# Substitutions in a nanobody against an ANTAR domain-containing protein

The starting design is a 116-residue nanobody modelled against an ANTAR domain-containing protein from Actinoplanes. Every structure and binding outcome here is a computed prediction, untested by experiment.

Target sequence: MREMTAEKAATEIRQAYGTWKTQGGEGWMRTVEIFRRADLSLDEAAAGVRHLLRTEPTFTAAHDPARLEQTEDDRACQIPLGRDTVGLVVWG

Starting nanobody: EVQLVESGGGLVQAGGSLRLSCAASGSISSINSMGWYRQAPGKQRVVVASINSAGVKNYSNSVKGRFTISRDNAKNTVYLQMNSLKPEDTAVYYCWLLDADLDFYWGQGTQVTVSS

The two are predicted to dock like this:
């Protein structure tokens, strides 16, 4: 059993985004890229995203409207938020 | 519940400009962010731009430098100023909103057609 707080998950997501950016990422990051770079469950990622939305003014999350372009991995990596999912994140 | 109403779409010649508006109404808690996505004929919906409560703006690469998102917090309204329009910008433009309870809402869309 590992301990994963919302704050630690938020840190993991921020680090994943930073890494993705250094690897050539531009614009909005698909949430699948979080799971490629961080060892998070969907529930842990959801807690992290909620934390970031509350605490970081430059962080934005959005529903990914491009359902037909989503791979199986993209669909599995949609992060539950409220009544829907988010599939895109960005720091401005 | 929250309702989103887009306006300002229409037909415009390439190189022209349009300004889209999206007003949110209903039982709105604080807004976390608003934005736009679009769906071109035969294509998927994609994110175009966003603006959050801190005024932070983000754009897709295809519209950077040509489109500007802005918001009027008092009116719960977001705007998309579209300059230097290209035929590739032809799409239905959908407004979206994330509220403070972390629920997403989408509008019905407004058609933008850019002729050559």
């Amino acid at each position: 059993m590992r301990e994963m707080t919302a704050e630690k998950a938020a840190t993991e997501i921020r680090q994943a985004y930073g890494t993705w950016k250094t690897q050539g990422g531009e614009g909005w990051m698909r949430t699948v890229e979080i799971f490629r770079r961080a060892d998070l469950s969907l529930d842990e990622a959801a807690a992290g995203v909620r934390h970031l939305l509350r605490t970081e003014p430059t962080f934005t999350a959005a529903h990914d409207p491009a359902r037909l372009e989503q791979t199986e991995d993209d669909r599995a990596c949609q992060i539950p938020l409220g009544r829907d999912t988010v599939g895109l994140v960005v720091w401005g | 519940e929250v309702q989103l109403v887009e306006s300002g779409g229409g037909l415009v010649q390439a190189g022209g400009s349009l300004r889209l508006s999206c007003a949110a109404s209903g039982s709105i808690s604080s807004i976390n962010s608003m934005g736009w996505y679009r769906q071109a004929p035969g294509k998927q919906r994609v994110v175009v731009a966003s603006i959050n409560s801190a005024g932070v703006k983000n754009y897709s690469n295809s519209v950077k430098g040509r489109f500007t998102i802005s918001r009027d917090n008092a009116k719960n309204t977001v705007y998309l100023q579209m300059n230097s329009l290209k035929p590739e910008d032809t799409a239905v433009y959908y407004c979206w909103l994330l509220d403070a309870d972390l629920d997403f809402y989408w509008g019905q869309g407004t058609q933008v057609t850019v002729s050559s």

Numbering runs sequentially along each chain and follows no antibody scheme. The binder's CDR2 lies against target Trp28, Pro57, Thr58, Val90 and Gly92. Its CDR3 spans target helix residues Arg50 and Leu53, Ala62 and His63, and the stretch from Leu81 to Val86. The framework also takes part, with binder Gln44 and Arg45 meeting the target between Pro65 and Glu69.

Each variant is built on and compared with the reference, meaning the best design so far.

## p.Val56Thr

What is the expected effect of p.Val56Thr in CDR2? Binding likely improves. Like valine, threonine packs against target Thr58 and Gly92, but it adds a hydrogen bond to the backbone of target Pro57. Other contacts shift too, though gaining a hydroxyl while keeping the branched shape is a plausible reason. This variant becomes the reference.

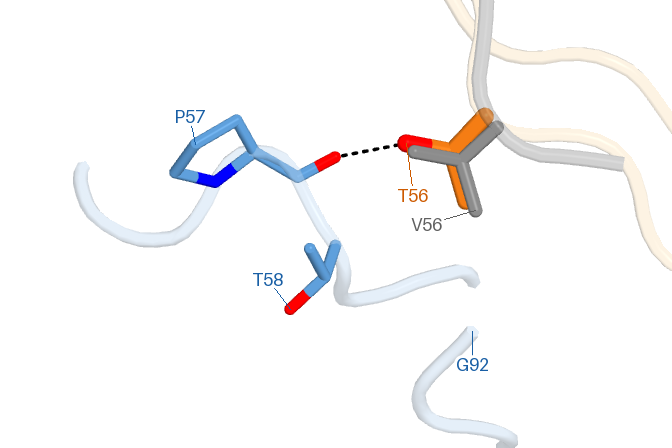
The p.Val56Thr site with target Pro57, Thr58 and Gly92, with the old side chain gray, the new one orange and target residues blue. The close-ups each come from a single predicted structure, whose polar contacts are dashed; some don't hold up in repeat predictions, and the text doesn't count them.

## p.Ser33Thr

If we introduce p.Ser33Thr in CDR1, should the binder improve? Yes, improvement is expected. Serine grazes target Ala61 and threonine grazes target Thr60, which explains little. Elsewhere, binder Leu98 picks up target Leu53 and binder Trp106 picks up target Asp84, while binder Asn52 loses a hydrogen bond, so the benefit may be indirect. Thr33 is carried forward.

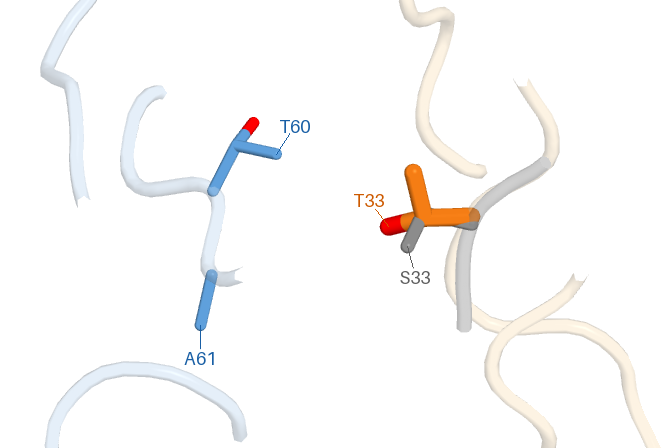
The p.Ser33Thr site with target Thr60 and Ala61.

## p.Asn32Leu and p.Asn58Gln

Do p.Asn32Leu in CDR1 and p.Asn58Gln in CDR2 do anything to binding? Yes, they are predicted to weaken it. Binder position 32 loses its faint touch on target Leu53, while Gln58 rests on target Trp28 and Val90 as asparagine does. These contacts do not reveal which substitution is responsible, and neither is kept.

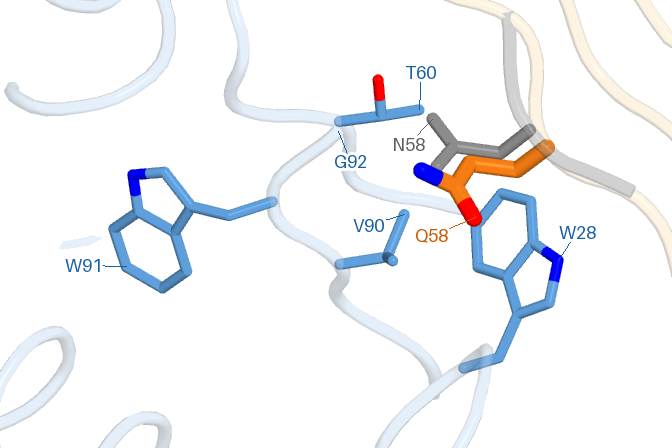
The p.Asn58Gln site with target Trp28, Thr60, Val90, Trp91 and Gly92.

## p.Thr56Asn

How is binding affected by p.Thr56Asn? Negatively, in the prediction. Asparagine still meets target Thr58 but loses Gly92 and the hydrogen bond to Pro57. Polarity alone seems insufficient: threonine's branched shape probably places its hydroxyl while preserving the packing. Thr56 stays.

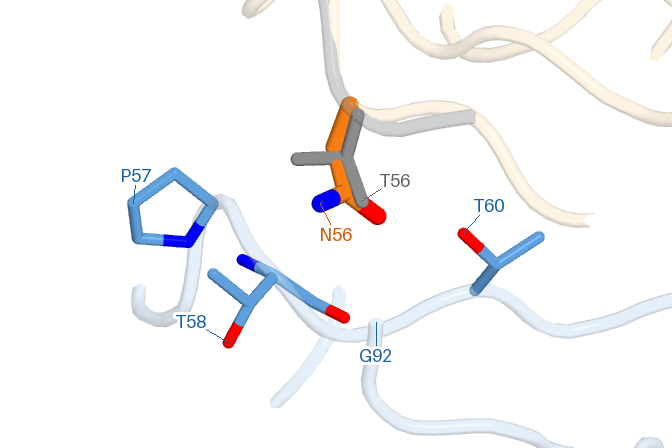
The p.Thr56Asn site with target Pro57, Thr58, Thr60 and Gly92.

## p.Tyr59Val

What happens to binding with p.Tyr59Val in CDR2? It is expected to stay put. Tyrosine only brushes target Trp28, and valine has no lasting contact, so the ring appears to contribute little. The reference is unchanged.

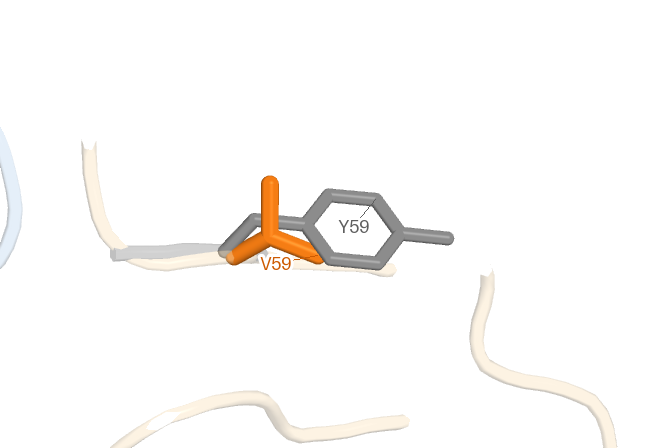
The p.Tyr59Val site, with no target residue near enough to draw.

## p.Ala54Met

How should p.Ala54Met in CDR2 compare with the reference? Binding is likely impaired. Both side chains lie against target Pro57, and methionine finds no further partner. Confining a long, flexible chain for no extra contact may be the cost. Ala54 remains.

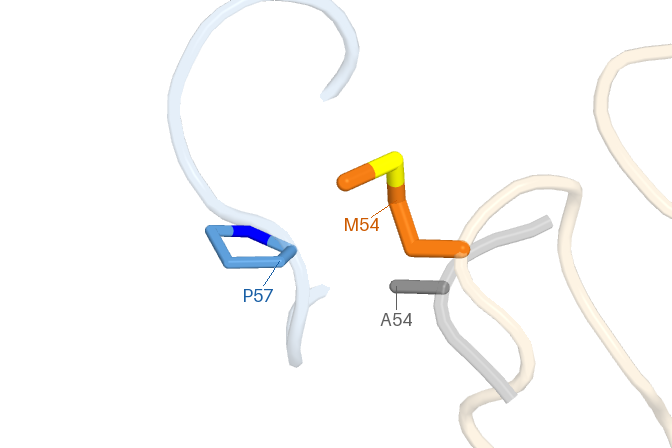
The p.Ala54Met site with target Pro57.

## p.Leu102Gln

Should we expect p.Leu102Gln in CDR3 to help? No, the prediction shows no meaningful change. Glutamine keeps leucine's packing on target Arg50 and Leu81, and its backbone hydrogen-bonds to that of target Gly82. This partly polar site may care more about reach than hydrophobicity. The reference retains leucine.

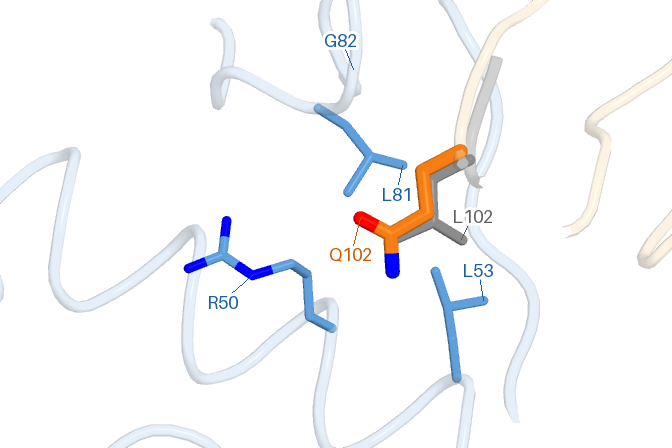
The p.Leu102Gln site with target Arg50, Leu53, Leu81 and Gly82.

## p.Phe104Leu

Does p.Phe104Leu in CDR3 matter to binding? Yes, it is predicted to weaken it greatly. Phenylalanine lies across target Ala62, His63, Asp84 and Val86, whereas leucine reaches only Asp84. Although also hydrophobic, leucine apparently cannot fill the space that the broad, flat ring occupies. Phe104 stays.

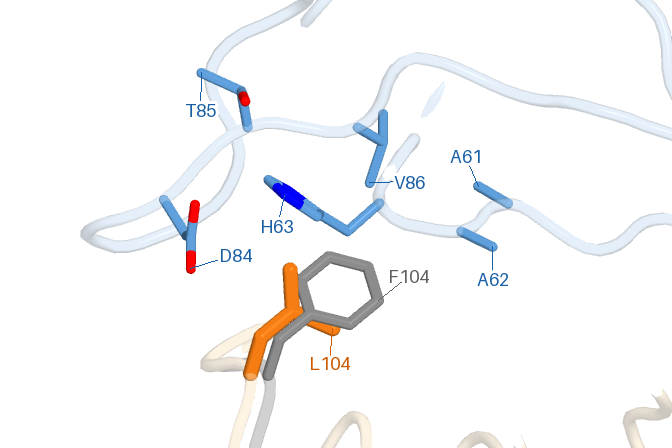
The p.Phe104Leu site with target Ala61, Ala62, His63, Asp84, Thr85 and Val86.

## p.Lys57Ile and p.Tyr59Leu

How do p.Lys57Ile and p.Tyr59Leu in CDR2 affect binding? Positively, according to the prediction. Binder position 57 has no stable target contact before or after, and position 59 gives up its light touch on target Trp28. The contacts do not explain the gain, and neither substitution can be credited alone. Both enter the reference.

Binder Trp106 loses target Asp84 here, as it does in the preceding neutral and weaker variants, so that contact is a poor guide to outcome.

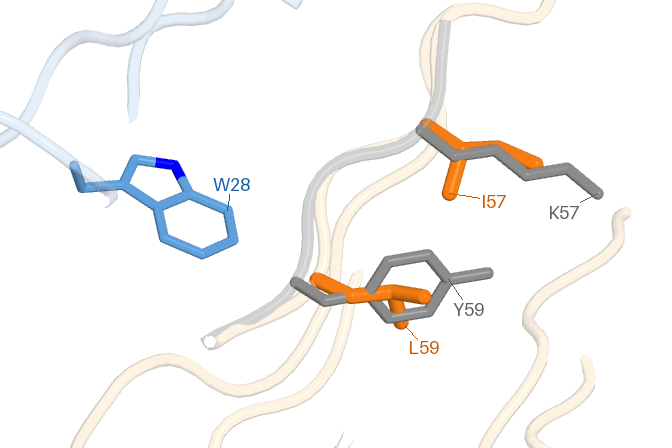
The p.Lys57Ile and p.Tyr59Leu sites with target Trp28.

## p.Asn58Lys

Suppose we introduce p.Asn58Lys: what happens? Predicted binding decreases. Lysine keeps target Trp28 and Val90 and adds Gly27, but binder Thr56 loses target Gly92. The longer, charged side chain may unsettle its neighbour while finding no salt bridge in return. Asn58 stays.

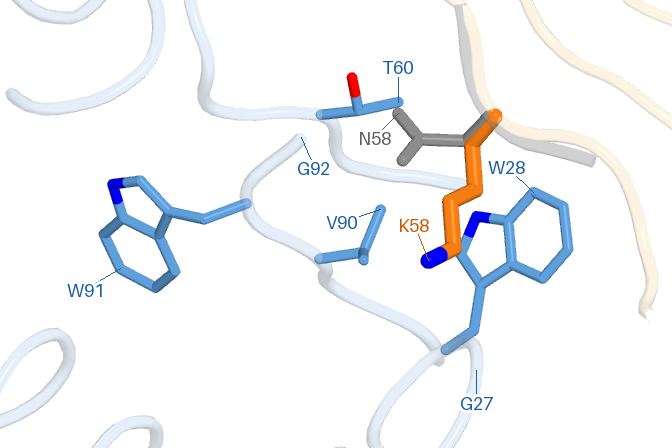
The p.Asn58Lys site with target Gly27, Trp28, Thr60, Val90, Trp91 and Gly92.

## p.Asn58His and p.Phe104Tyr

What outcome is expected from p.Asn58His with p.Phe104Tyr? Binding is likely far worse. Histidine adds packing on target Trp91 and Gly92 and hydrogen bonds to Thr60 and the Gly92 backbone, while binder Thr56 again loses Gly92. Tyrosine hydrogen-bonds to the backbone of target Ala61 and Ala62 but misses Leu81, which Phe104 reaches in the current reference.

Crowding or the cost of burying polar groups could outweigh the new bonds, though the two substitutions cannot be separated. Both are dropped.

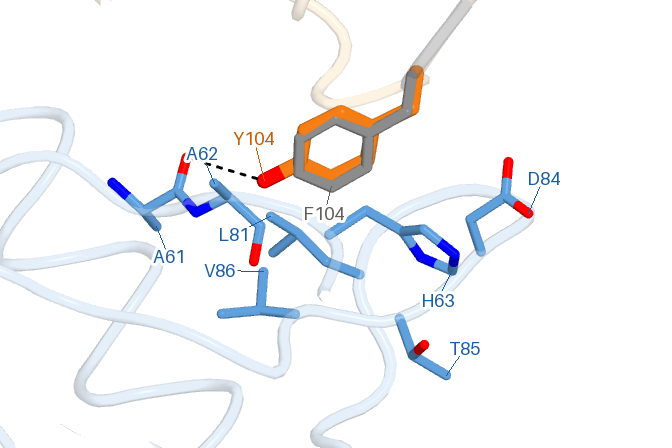
The p.Phe104Tyr site with target Ala61, Ala62, His63, Leu81, Asp84, Thr85 and Val86.

## p.Leu59Phe and p.Leu102Phe

Would p.Leu59Phe with p.Leu102Phe improve the binder? No, expect about the same binding. Binder Phe59 just skims target Trp28, where leucine has no firm contact. Binder Phe102 keeps target Arg50 and Leu81 and adds Leu53 and Arg54, but loses the backbone hydrogen bond to Gly82 that Leu102 makes in this reference. The gains and loss may cancel, and the reference stands.

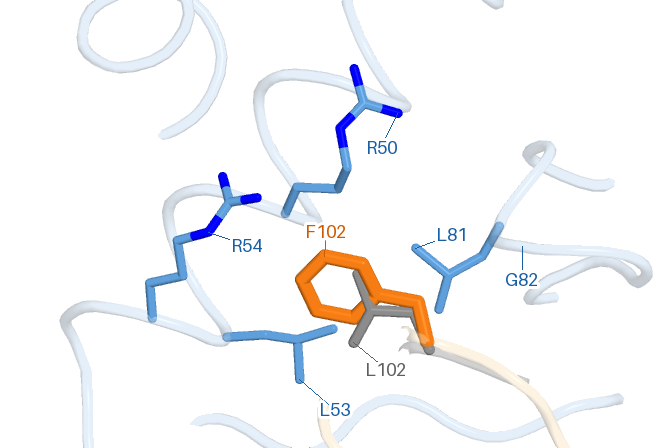
The p.Leu102Phe site with target Arg50, Leu53, Arg54, Leu81 and Gly82.

## p.Asn58Gln and p.Phe104Leu

Do p.Asn58Gln and p.Phe104Leu together change binding? Yes, they weaken it sharply in the prediction. Binder Gln58 keeps target Trp28 and Val90, but Leu104 holds only target Asp84, giving up Ala62, His63, Leu81 and Val86. Since p.Phe104Leu alone causes a similarly large decline, the missing ring is probably the main cause. Neither is kept.

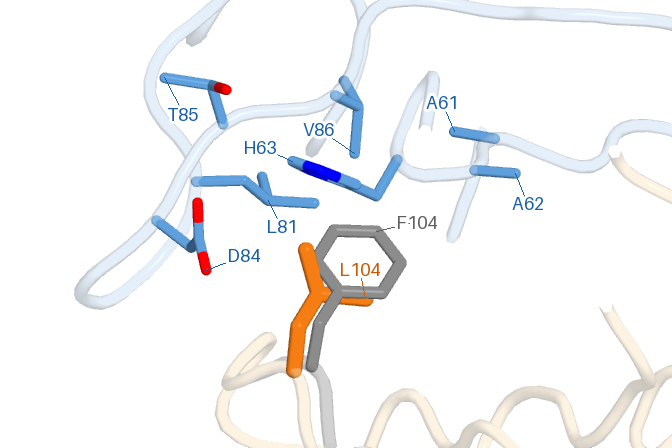
The p.Phe104Leu site with target Ala61, Ala62, His63, Leu81, Asp84, Thr85 and Val86.

## p.Leu102Gly and p.Tyr105Glu

How does binding respond to p.Leu102Gly and p.Tyr105Glu in CDR3? Negatively, as modelled. Glycine loses target Arg50 and the bond to Gly82, keeping only slight contact with Leu81 and Gly82. Glutamate replaces tyrosine's hydrogen bond to target Arg83 with a salt bridge. Lost packing and a floppier loop are plausible causes, but the glutamate's own effect is unknown. The pair is set aside.

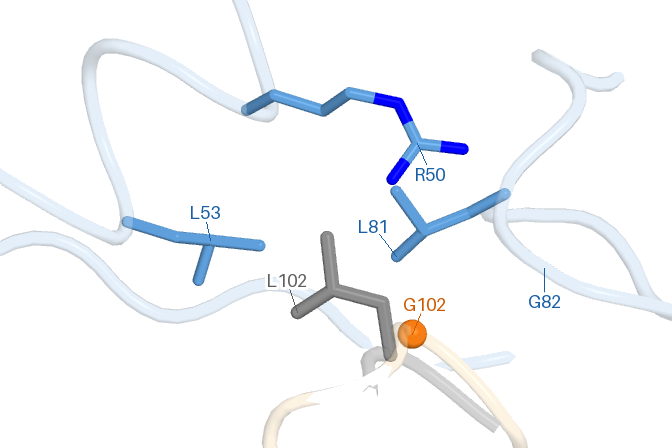
The p.Leu102Gly site with target Arg50, Leu53, Leu81 and Gly82.

## p.Asn32Lys

What happens if we make p.Asn32Lys? Predicted binding falls steeply. Lysine turns a glancing contact with target Leu53 into a hydrogen bond to its backbone. However, binder Leu102 loses its bond to target Gly82, and binder Phe104 loses target Leu81. Asparagine may help support the neighbouring CDR3 in a way its own target contact does not show. Asn32 remains.

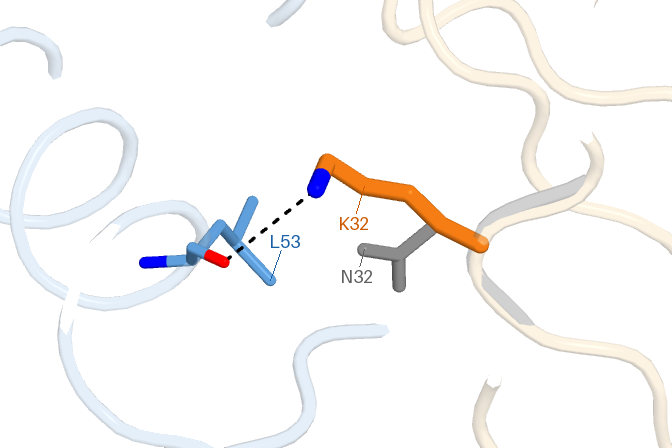
The p.Asn32Lys site with target Leu53.

## p.Asn32Val and p.Asn52Leu

What should we expect from p.Asn32Val with p.Asn52Leu in CDR2? Binding is likely much impaired. Binder Val32 still only grazes target Leu53. Binder Leu52 trades asparagine's hydrogen bond to the target Pro57 backbone for packing on Thr58 and Thr60. Binder Thr33 gains a bond to target Thr60, but binder Ala54 loses target Pro57, and CDR3 loses the same contacts as with Lys32. Either substitution could be responsible, and neither is kept.

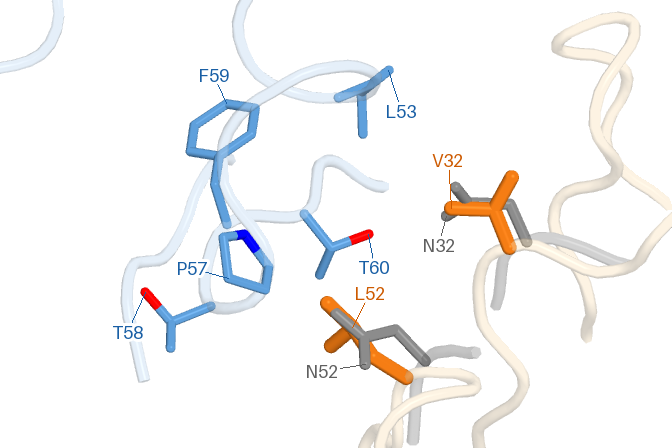
The p.Asn32Val and p.Asn52Leu sites with target Leu53, Pro57, Thr58, Phe59 and Thr60.

## p.Asp103Glu

If we introduce p.Asp103Glu in CDR3, will the binder improve? No, little change is expected. Glutamate preserves the packing, salt bridge and backbone hydrogen bond with target Arg83, and adds contact with Gly82. Arginine's flexibility probably lets it accommodate either acid. The reference keeps aspartate.

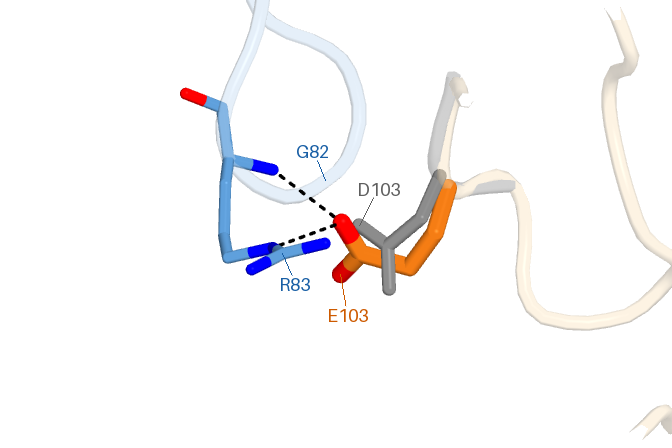
The p.Asp103Glu site with target Gly82 and Arg83.

## p.Leu102Ser

Does p.Leu102Ser affect binding at all? Yes, it is expected to weaken it. Serine keeps target Leu81 and the backbone bond to Gly82 but falls short of Arg50. Leucine, glutamine and phenylalanine all reach Arg50, whereas serine and glycine do not, suggesting that length matters here. Leu102 stays.

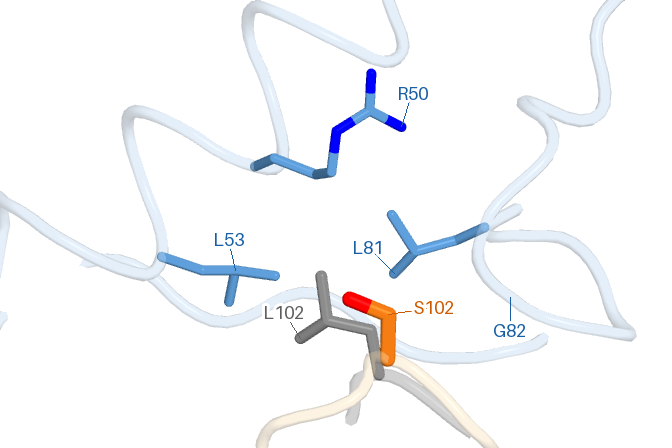
The p.Leu102Ser site with target Arg50, Leu53, Leu81 and Gly82.

## The resulting design

The best design overall carries p.Ser33Thr, p.Val56Thr, p.Lys57Ile and p.Tyr59Leu. It is predicted to bind far better than the starting nanobody, and its interface is modelled with confidence.

Final nanobody: EVQLVESGGGLVQAGGSLRLSCAASGSISSINTMGWYRQAPGKQRVVVASINSAGTINLSNSVKGRFTISRDNAKNTVYLQMNSLKPEDTAVYYCWLLDADLDFYWGQGTQVTVSS

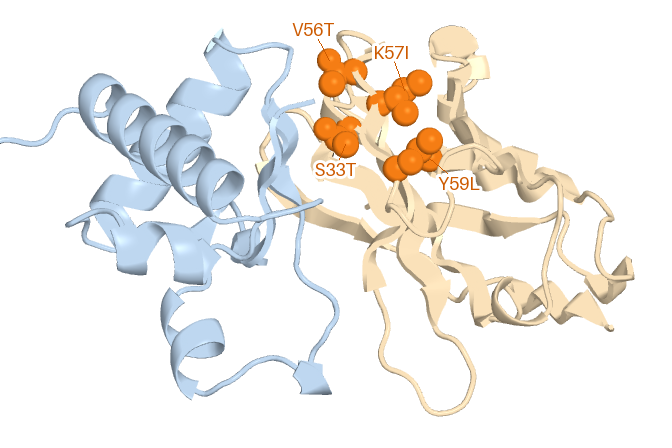
The whole final complex, with the target pale blue, the binder pale orange and side chains that differ from the start as orange spheres.

## What this target wants from a binder

In CDR3, the predictions favor phenylalanine at 104, covering target Ala62, His63, Leu81, Asp84 and Val86. Position 102 appears to need a side chain long enough to reach target Arg50, polar or not. Either aspartate or glutamate at 103 serves to pair with target Arg83.

In CDR2, they favor compact residues: threonine at 56 to bond with the target Pro57 backbone, alanine at 54 beside it, and asparagine at 58 against target Trp28 and Val90. Binder Asn52 also bonds to Pro57, though it is never changed alone. Binder Ile57 and Leu59 are favored as a pair, as are Asn32 and Thr33 individually in CDR1, despite little or no direct contact. The framework contacts of binder Tyr37, Gln44 and Arg45, spread from target His63 to Glu69, are part of the modelled interface but are never varied.

The predictions argue against leucine at binder position 104, very short side chains at 102, methionine at 54, asparagine at 56 and lysine at 32 or 58. They also give reason to distrust a new hydrogen bond that comes at the expense of established contacts nearby.